This page follows a nanobody (VHH) designed against a sugar phosphate isomerase/epimerase from Halobacteria. Proteins from these salt-loving archaea are typically rich in acidic residues. Every structure, contact and outcome below was computed; none was measured in the laboratory. Residues are numbered sequentially along each chain shown, so nanobody positions do not follow an antibody numbering scheme.

Target sequence: MHTAIQLYTIRALERPLPELLEAVADTSLDGVEFAGLEGSDPAEVAATLERTGLEAVAAHAQREELEEDAEALTQTYATLGCDRIVLSWLDPEAFATHEAVEATADLLAGLGERVADAGGSFAYHNHDQEFTTLESGRDAFDVLFEHLEGEPVDIQLDAGWAVAAGRDPTALLERYGDRIDLLHLKDVDGDEPCGLGDGDLPLEACVDAARAADVEWLIYEYDNPADPAGALERDSAVMASLLE

Starting design: QVQLVESGGGPVEAGGSLRLSCAASGRLLRFYFLAWFRQAPGKEREFLSVLNWGGSSTSIADSVKGRFTMSRDPAKITVYLQMNGLKPEDTAVYYCAAVEFFRSSRAYRPDAYDDWGQGTQVTVSS

A model of the two together, with the target as the first chain:
């Protein structure tokens, strides 16, 4: 397993993307996940990745970007050595009923095919709304990925949002592990994001379950650190210690 | 943090229409969720709608579905609440609110939102 950071974590530093990459390069992390390019020149970003040796693991994208031109988005990130595209959010109405979940499955399958045709791979990243209990008593998450069986849509599991929704991330890794290459390691205290080790996430159990599921990347995310630079330094060291 | 300023309130007759505006400013706005709430006299703040700024997605409360519509204008950095078929029961102070990350478990509660405008009064006469 390798370690990365979702750059959303350090957005409040408000620095150009090449400078954020340099800050990550000073840690033990092996790669980054993008939260957009933020107006940065892709050639400069690529040069910084090459110089630092950081891997471009994945990129979060929003529904509108993908619907508009999934091929162009995929091709842009391919110039950075990044071929994993992740849809980061859908509103709760997408998971409110069985009918909505079926429509969401069709949407994701279509986006996954477009990304695959452009040479990339596609995953969906959960928050807490995907764990809505439907009228049948089933979680929307389970119904969704049942409909997506055999489709080019992988799971990027966010373990912290699963915990915030009252779900066991280790059970999800056991059940869905063959579809999970990317795990967001996010800690939460109840439903409040926090630093790794400060909340309710069973960190060691999640890492053990990730190993057993052949997860490739552990991706650190912390939504709102008061000290982004300090969080990066501290929690990258926690990530390294979890792999020892 | 973002700064939020509501406008467009005022008196309106029952059955009428009104469009509220919320001018937003601040760094990193593209990562924000913006919401409309209202507070009738003696009541708690009631969720009406929320919008993901970066993705244009919207949700709206069942109590106003079909009558109220939330939208945004990126060029003016403004969100709107279009209110049609207004009733005396819609009389309230209307608030714009913002937060950087979304939790569906409490997105409909005021304590999910970190930044608030001062509010704009809507008064619907019979």

In the modelled complex, the starting design laid all three of its CDRs on a surface of helix ends and loops. In CDR1, Arg27 and Arg30 formed salt bridges with target Glu14 and Glu38, Leu28 and Phe31 lay against target Arg11, and Phe33 met target Trp89. In CDR2, Asn52 hydrogen-bonded to target Gln62 and touched Trp89, while Ser57 sat against target Asp91. CDR3 supplied the most contacts. Its Glu100 paired with target Arg11, Phe101 lay among target Trp161, Pro193, Asp223 and Asn224, and Phe102 covered Trp89 and Pro92. Arg103 and Arg106 both paired with target Asp191 and Glu192, and Ser104 and Ser105 hydrogen-bonded around target Asp128. Framework residues Lys65 and Arg72 added salt bridges to target Glu93 and Glu64.

Each round applied one or more mutations to the incumbent, the best design up to that point. The starting design was the first incumbent.

## Round 1: R30N, F31G and S56N

Two mutations fell in CDR1 and one in CDR2, and together they scored far below the incumbent, which stayed in place. Arg30 had paired with target Glu38, and Phe31 had covered target Tyr8 and Arg11, whereas Ser56 only came near Glu64. The model could not place the mutant reliably, so its new contacts cannot be read. A likely reason is the joint loss of a positive charge facing an acid and of an aromatic side chain, though the round does not separate the three mutations.

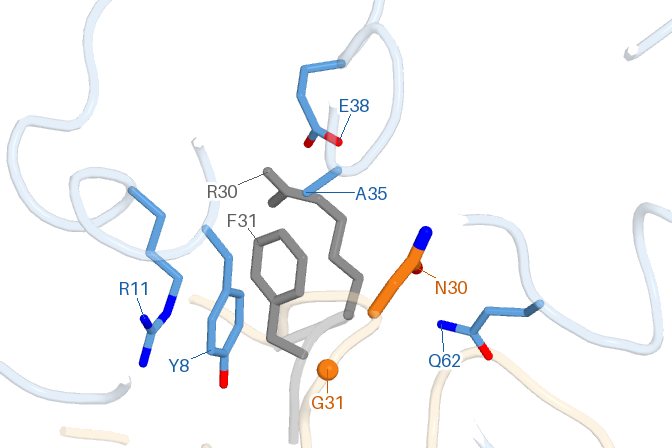
R30N and F31G laid onto the earlier design's pose, with the old side chains gray, the new ones orange, and target Tyr8, Arg11, Ala35, Glu38 and Gln62 blue. Each close-up shows one of several predicted models, with close polar atoms joined by dashes; the text goes by what most predictions agree on, which may be fewer bonds.

## Round 2: N52E

This single CDR2 mutation was a far poorer predicted binder than the incumbent, so Asn52 was kept. The asparagine had hydrogen-bonded to target Gln62 and rested against Trp89. With glutamate there, the model lost confidence in the whole placement. Glutamate is slightly longer and, more importantly, negatively charged; repulsion from the many acids on this part of the target probably contributed.

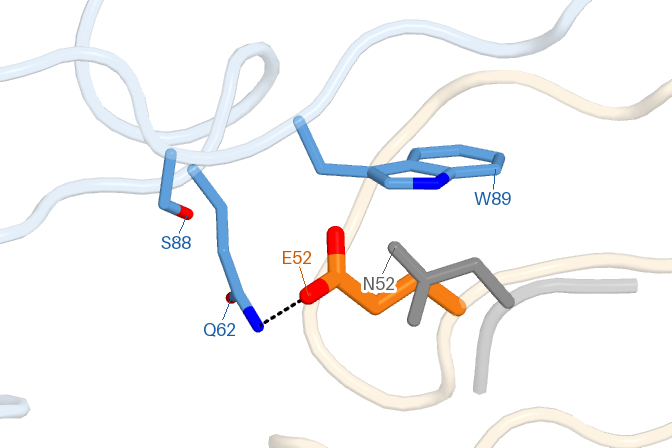
N52E, shown with target Gln62, Ser88 and Trp89.

## Round 3: T58N, S104P and S105T

One CDR2 mutation and two in CDR3 gave a design that scored below the incumbent, and none was carried forward. Ser104 had hydrogen-bonded to target Asp128 and Gln129; Pro104 turned to Trp89 and Pro92 instead. Thr105 lost its predecessor's backbone hydrogen bond to Asp128, and Asn58 still only grazed Asp91. Ser57 and Ser59 gained hydrogen bonds to target Asp91 and Glu93, but Lys65 lost its salt bridge with Glu93. Proline lacks serine's hydroxyl, which may explain part of the deficit, but the three mutations were not tested apart.

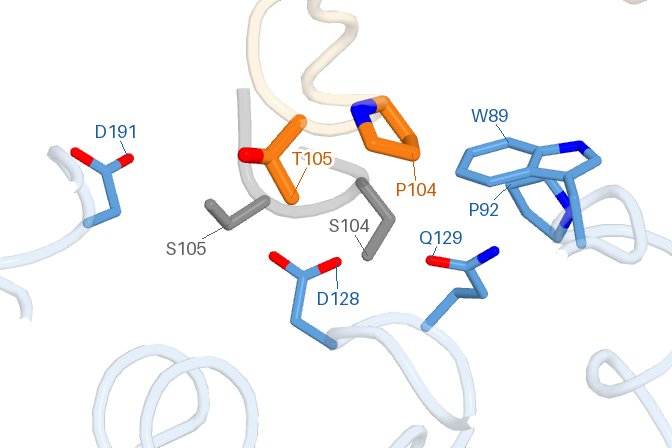
S104P and S105T, shown with target Trp89, Pro92, Asp128, Gln129 and Asp191.

## Round 4: S56G

Removing the small side chain at this CDR2 position gave a better predicted binder, and S56G became part of the new incumbent. The contacts do not explain the gain. Both Ser56 and Gly56 made only marginal contact with target Glu64, and the mutant even lost the backbone hydrogen bond from Ser105 to Asp128. Glycine's greater backbone freedom may have helped the loop settle, but that is a guess.

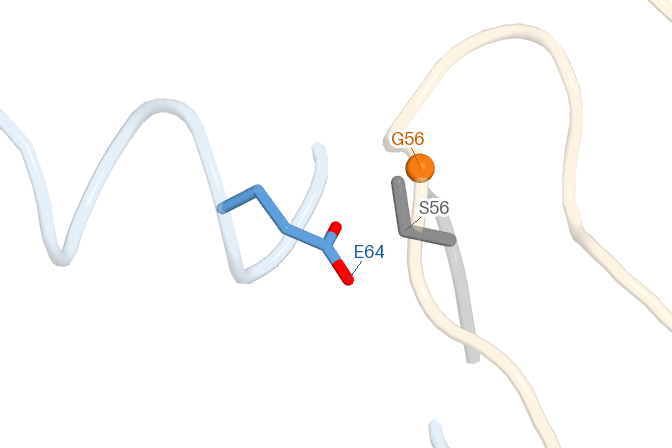
S56G, shown with target Glu64.

## Round 5: L28I

Swapping one greasy CDR1 side chain for another of the same size scored far below the incumbent, and Leu28 stayed. Leucine had rested on target Arg11 and Glu14; isoleucine held no lasting contact with the target. Elsewhere, Arg30 gained a salt bridge with target Glu65 and a hydrogen bond to the backbone of Ala35, and Ser105 regained its backbone hydrogen bond to Asp128. The lost contact points in the right direction, but so large a drop from so mild a change remains unexplained.

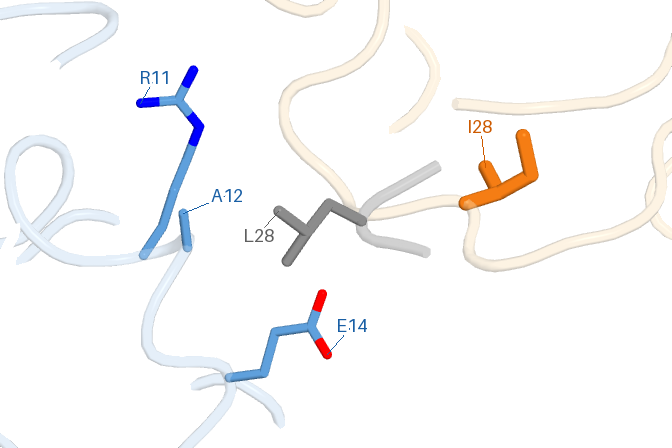
L28I, shown with target Arg11, Ala12 and Glu14.

## Round 6: V99I, F101L and S104G

These three CDR3 mutations together scored above the incumbent, and all three were carried forward. In the incumbent's model, Phe101 lay on target Trp89 and His127, and Ser104 hydrogen-bonded to Trp89. Leu101 kept the contact with Trp89 but not the one with His127, while Gly104 merely brushed Trp89. Residue 99 did not touch the target before or after. Ser57 gained a hydrogen bond to target Asp91, and Arg27 gained one to the backbone of Glu14. Those additions may have outweighed the direct losses, but the benefit cannot be assigned to any one mutation.

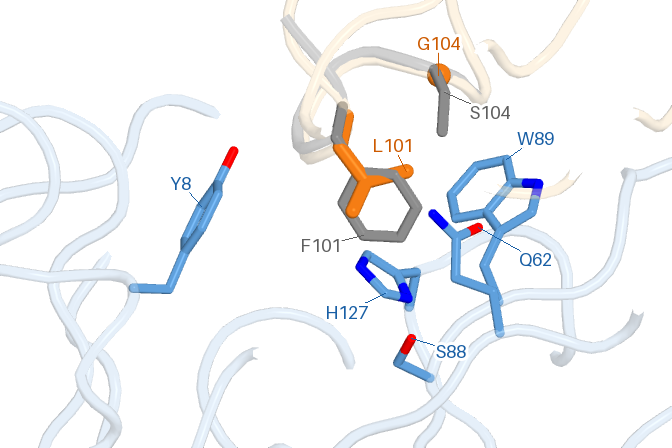
F101L and S104G, shown with target Tyr8, Gln62, Ser88, Trp89 and His127.

## Round 7: F31A, G55F and S105N

With one mutation in each CDR, this design was a far poorer predicted binder, and the incumbent was unchanged. Phe31 had covered target Tyr8, Arg11 and Ala35, and Ser105 had hydrogen-bonded to Asp128; Gly55 had only skirted Gln62 and Glu64. No reliable placement came back for the mutant. Alanine is much smaller than phenylalanine and has no ring, so lost coverage at position 31 is a plausible contributor, alongside an added bulky ring at position 55.

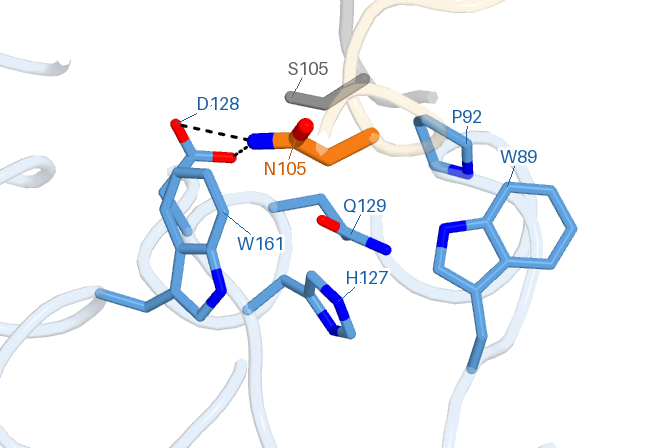
S105N, shown with target Trp89, Pro92, His127, Asp128, Gln129 and Trp161.

## Round 8: S59H, E100W and F102N

This set, one mutation in CDR2 and two in CDR3, scored far below the incumbent and was dropped. Ser59 had hydrogen-bonded to target Glu93, and Glu100 had formed a salt bridge with Arg11. Phe102 now filled the area that Phe101 had occupied in the starting model, against Tyr8, Trp161, Pro193, Asp223 and Asn224. The mutant's placement was too uncertain to interpret. Tryptophan cannot replace glutamate's charge, and asparagine is smaller and more polar than phenylalanine, so either change could have hurt.

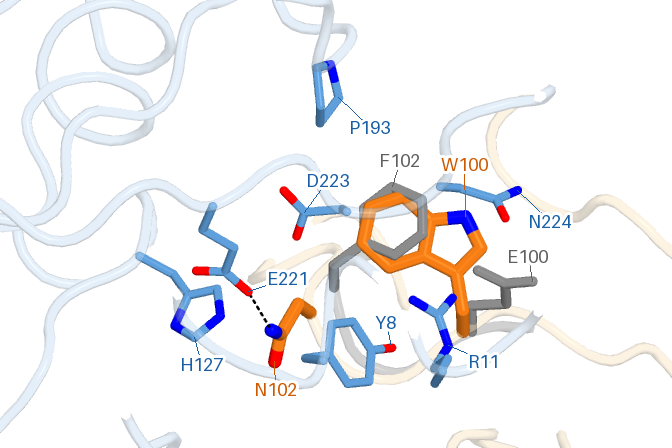
E100W and F102N, shown with target Tyr8, Arg11, His127, Pro193, Glu221, Asp223 and Asn224.

## Round 9: R106I

Replacing this CDR3 arginine with a greasy side chain left the design level with the incumbent, which was retained. Arg106 had formed a salt bridge with target Asp191, whereas Ile106 found no stable partner. The hydrogen bond from Arg27 to the backbone of Glu14 also disappeared. The salt bridge at position 106 therefore seems to have added little to predicted binding in this context.

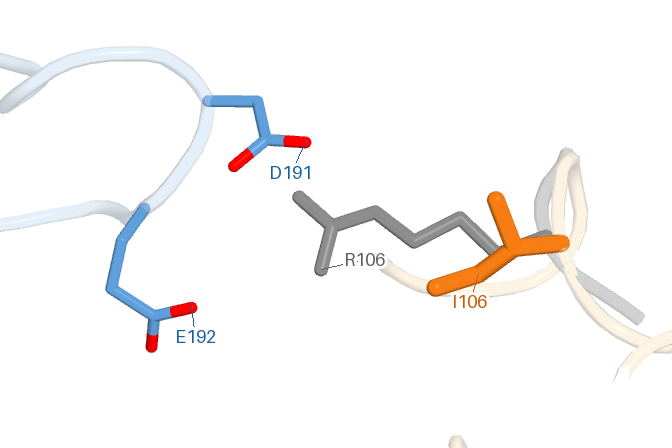
R106I, shown with target Asp191 and Glu192.

## Round 10: G55P, G56S and R106K

Two CDR2 mutations and one in CDR3 made a poorer predicted binder, so the incumbent held. Lys106 preserved the salt bridge with target Asp191 and lay against it as well. Pro55 gained contact with Glu64, but Ser56 had none that lasted, and Phe31 and Leu101 lost contacts with Ala35 and Trp89. G56S undid the mutation that had helped on its own in round 4, which may account for some of the loss; the stiff proline beside it is another candidate.

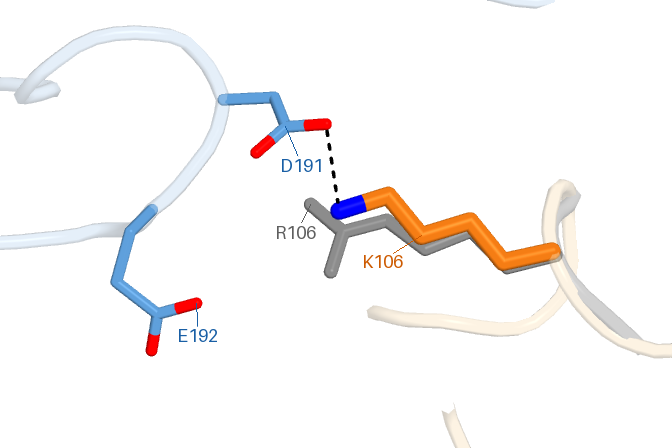
R106K, shown with target Asp191 and Glu192.

## Round 11: R30N, G54Y and S105W

This combination, again with one mutation per CDR, scored far below the incumbent and was not kept. Arg30 had paired with target Glu38, but Asn30 only grazed Gln62. Tyr54 gained contacts with Gln62 and Glu65, including a hydrogen bond to Glu65. Trp105 gave up serine's hydrogen bond to Asp128 and lay on Asp191, and Arg72 lost its salt bridge with Glu64. The new tyrosine contacts evidently did not compensate, perhaps because two charge pairings with target acids were lost.

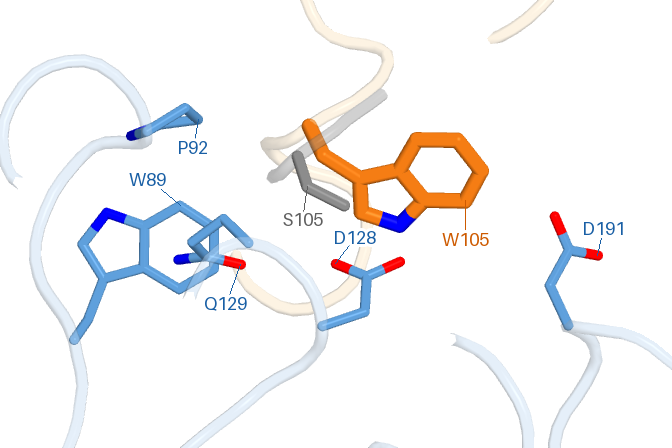
S105W, shown with target Trp89, Pro92, Asp128, Gln129 and Asp191.

## Round 12: R27Y, L28Q and R103N

Two CDR1 mutations and one in CDR3 came out on a par with the incumbent, and none was adopted. Tyr27 still lay on target Glu14 but lost arginine's salt bridge and hydrogen bond. Gln28 lost the contact with Arg11, and Asn103 lost the salt bridge with Glu192. Phe102 gained a backbone hydrogen bond to Tyr8. Contact lists alone do not explain why so many losses cost so little; they also show that losing the Leu28 contact need not be as damaging as L28I had suggested.

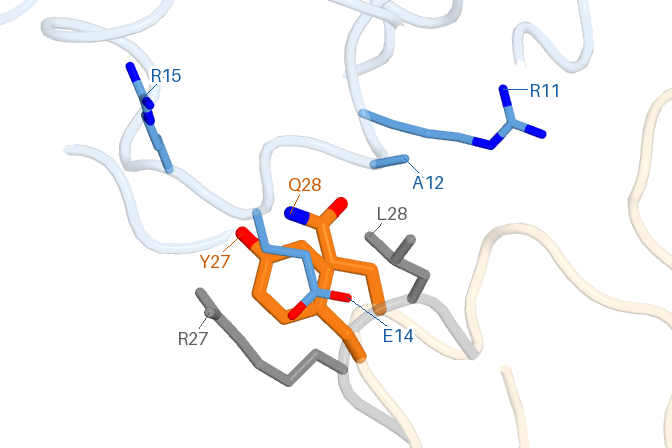
R27Y and L28Q, shown with target Arg11, Ala12, Glu14 and Arg15.

## Round 13: A107I

Enlarging this one CDR3 side chain produced a far better predicted binder, and A107I joined the incumbent. Ala107 had not touched the target, whereas Ile107 covered Trp89 and Pro92. Leu28 also gained contacts with Ala12 and Glu14, and Ser57 with Glu64, although Ser57 lost its hydrogen bond to Asp91. The likeliest reason is that a larger greasy side chain suited the nonpolar surface of Trp89 and Pro92.

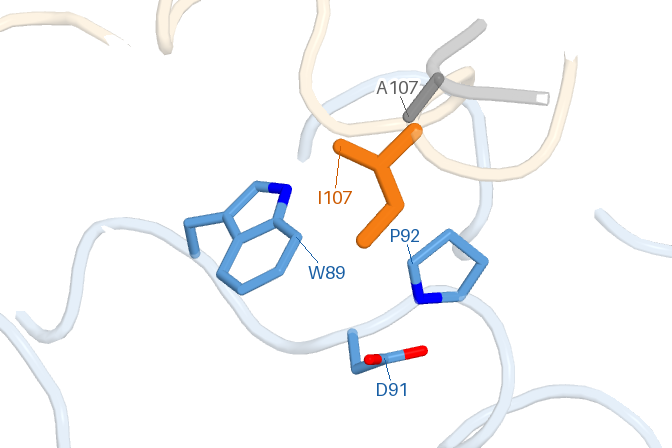
A107I, shown with target Trp89, Asp91 and Pro92.

## Round 14: F33L

Trading this CDR1 phenylalanine for leucine scored below the incumbent, so Phe33 was retained. Both side chains lay on target Trp89. The mutant gained a hydrogen bond from Ser59 to Asp91 and a contact between Leu101 and Trp89, but Arg106 and Tyr108 lost contacts with Asp191 and Asp91. Leucine lacks an aromatic ring, which probably made it a weaker predicted partner for tryptophan.

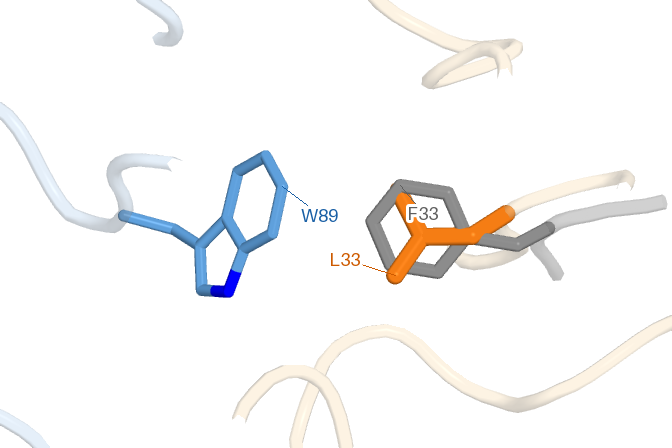
F33L, shown with target Trp89.

## Round 15: R27Y, F33L and L101M

Two CDR1 mutations and one in CDR3 gave a poorer predicted binder, leaving the incumbent in place. Tyr27 kept its contact with target Glu14 but lost the salt bridge there and the hydrogen bond to the backbone of Ala12. Leu33 stayed on Trp89, and Met101 gained contacts with Gln62 and Trp89. Leu28 lost Ala12 and Glu14. Since F33L had scored lower alone, the missing ring may explain much of this result, but the other two mutations cannot be cleared.

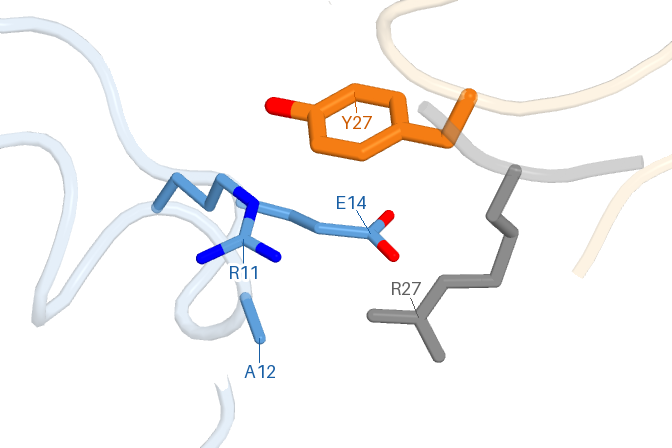
R27Y, shown with target Arg11, Ala12 and Glu14.

## The resulting design

The best design was the incumbent from round 13, carrying S56G, V99I, F101L, S104G and A107I. It scored far above the starting design, with a confidently modelled interface.

Final sequence: QVQLVESGGGPVEAGGSLRLSCAASGRLLRFYFLAWFRQAPGKEREFLSVLNWGGGSTSIADSVKGRFTMSRDPAKITVYLQMNGLKPEDTAVYYCAAIELFRGSRIYRPDAYDDWGQGTQVTVSS

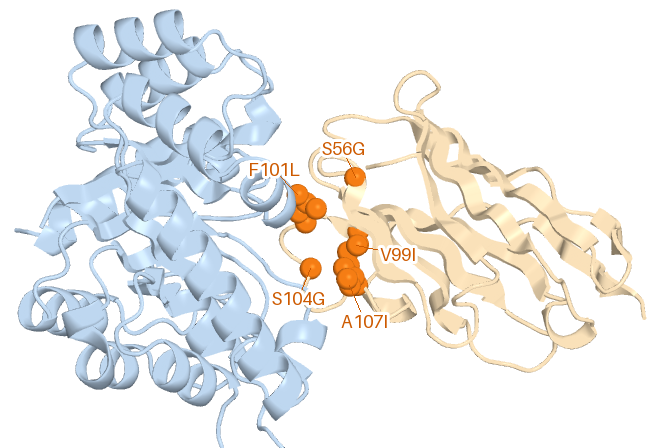
The whole final complex, with the target pale blue, the binder pale orange, and the side chains that differ from the start shown as orange spheres.

## What this target wants from a binder

The predictions favor a binder with greasy and aromatic side chains at the center of the interface and positive charge toward the target's acids. The clearest lesson lies at target Trp89 and Pro92: isoleucine at binder position 107 was strongly favored over alanine, and phenylalanine at position 33 over leucine. Phe31, over Tyr8 and Arg11, and Phe102, near Trp161 and Pro193, also look worth keeping, although their replacements were tested only in combination.

Charge needs more care. Arg30 facing Glu38 is the best supported of the arginines, since both sets that removed it fell far behind, but each contained other mutations. Arg27, Arg103 and Arg106 appear more tolerant: R106I alone changed little, as did the set containing R27Y and R103N. Those tests preceded A107I, so they may not transfer fully to the final design. Glu100 is a sensible exception to the preference for positive charge because it faces target Arg11. A glutamate at position 52 should be avoided, and asparagine kept.

In CDR2, glycine is favored at position 56, while the sets that placed proline or phenylalanine at position 55 did poorly. Small serine at position 105 is the safest choice near Asp128, as every set that replaced it scored lower. At position 104, glycine was part of a favorable set and proline part of an unfavorable one. Position 28 remains puzzling: isoleucine alone was strongly disfavored, yet glutamine was tolerated in a set, so leucine is the cautious choice rather than a proven need.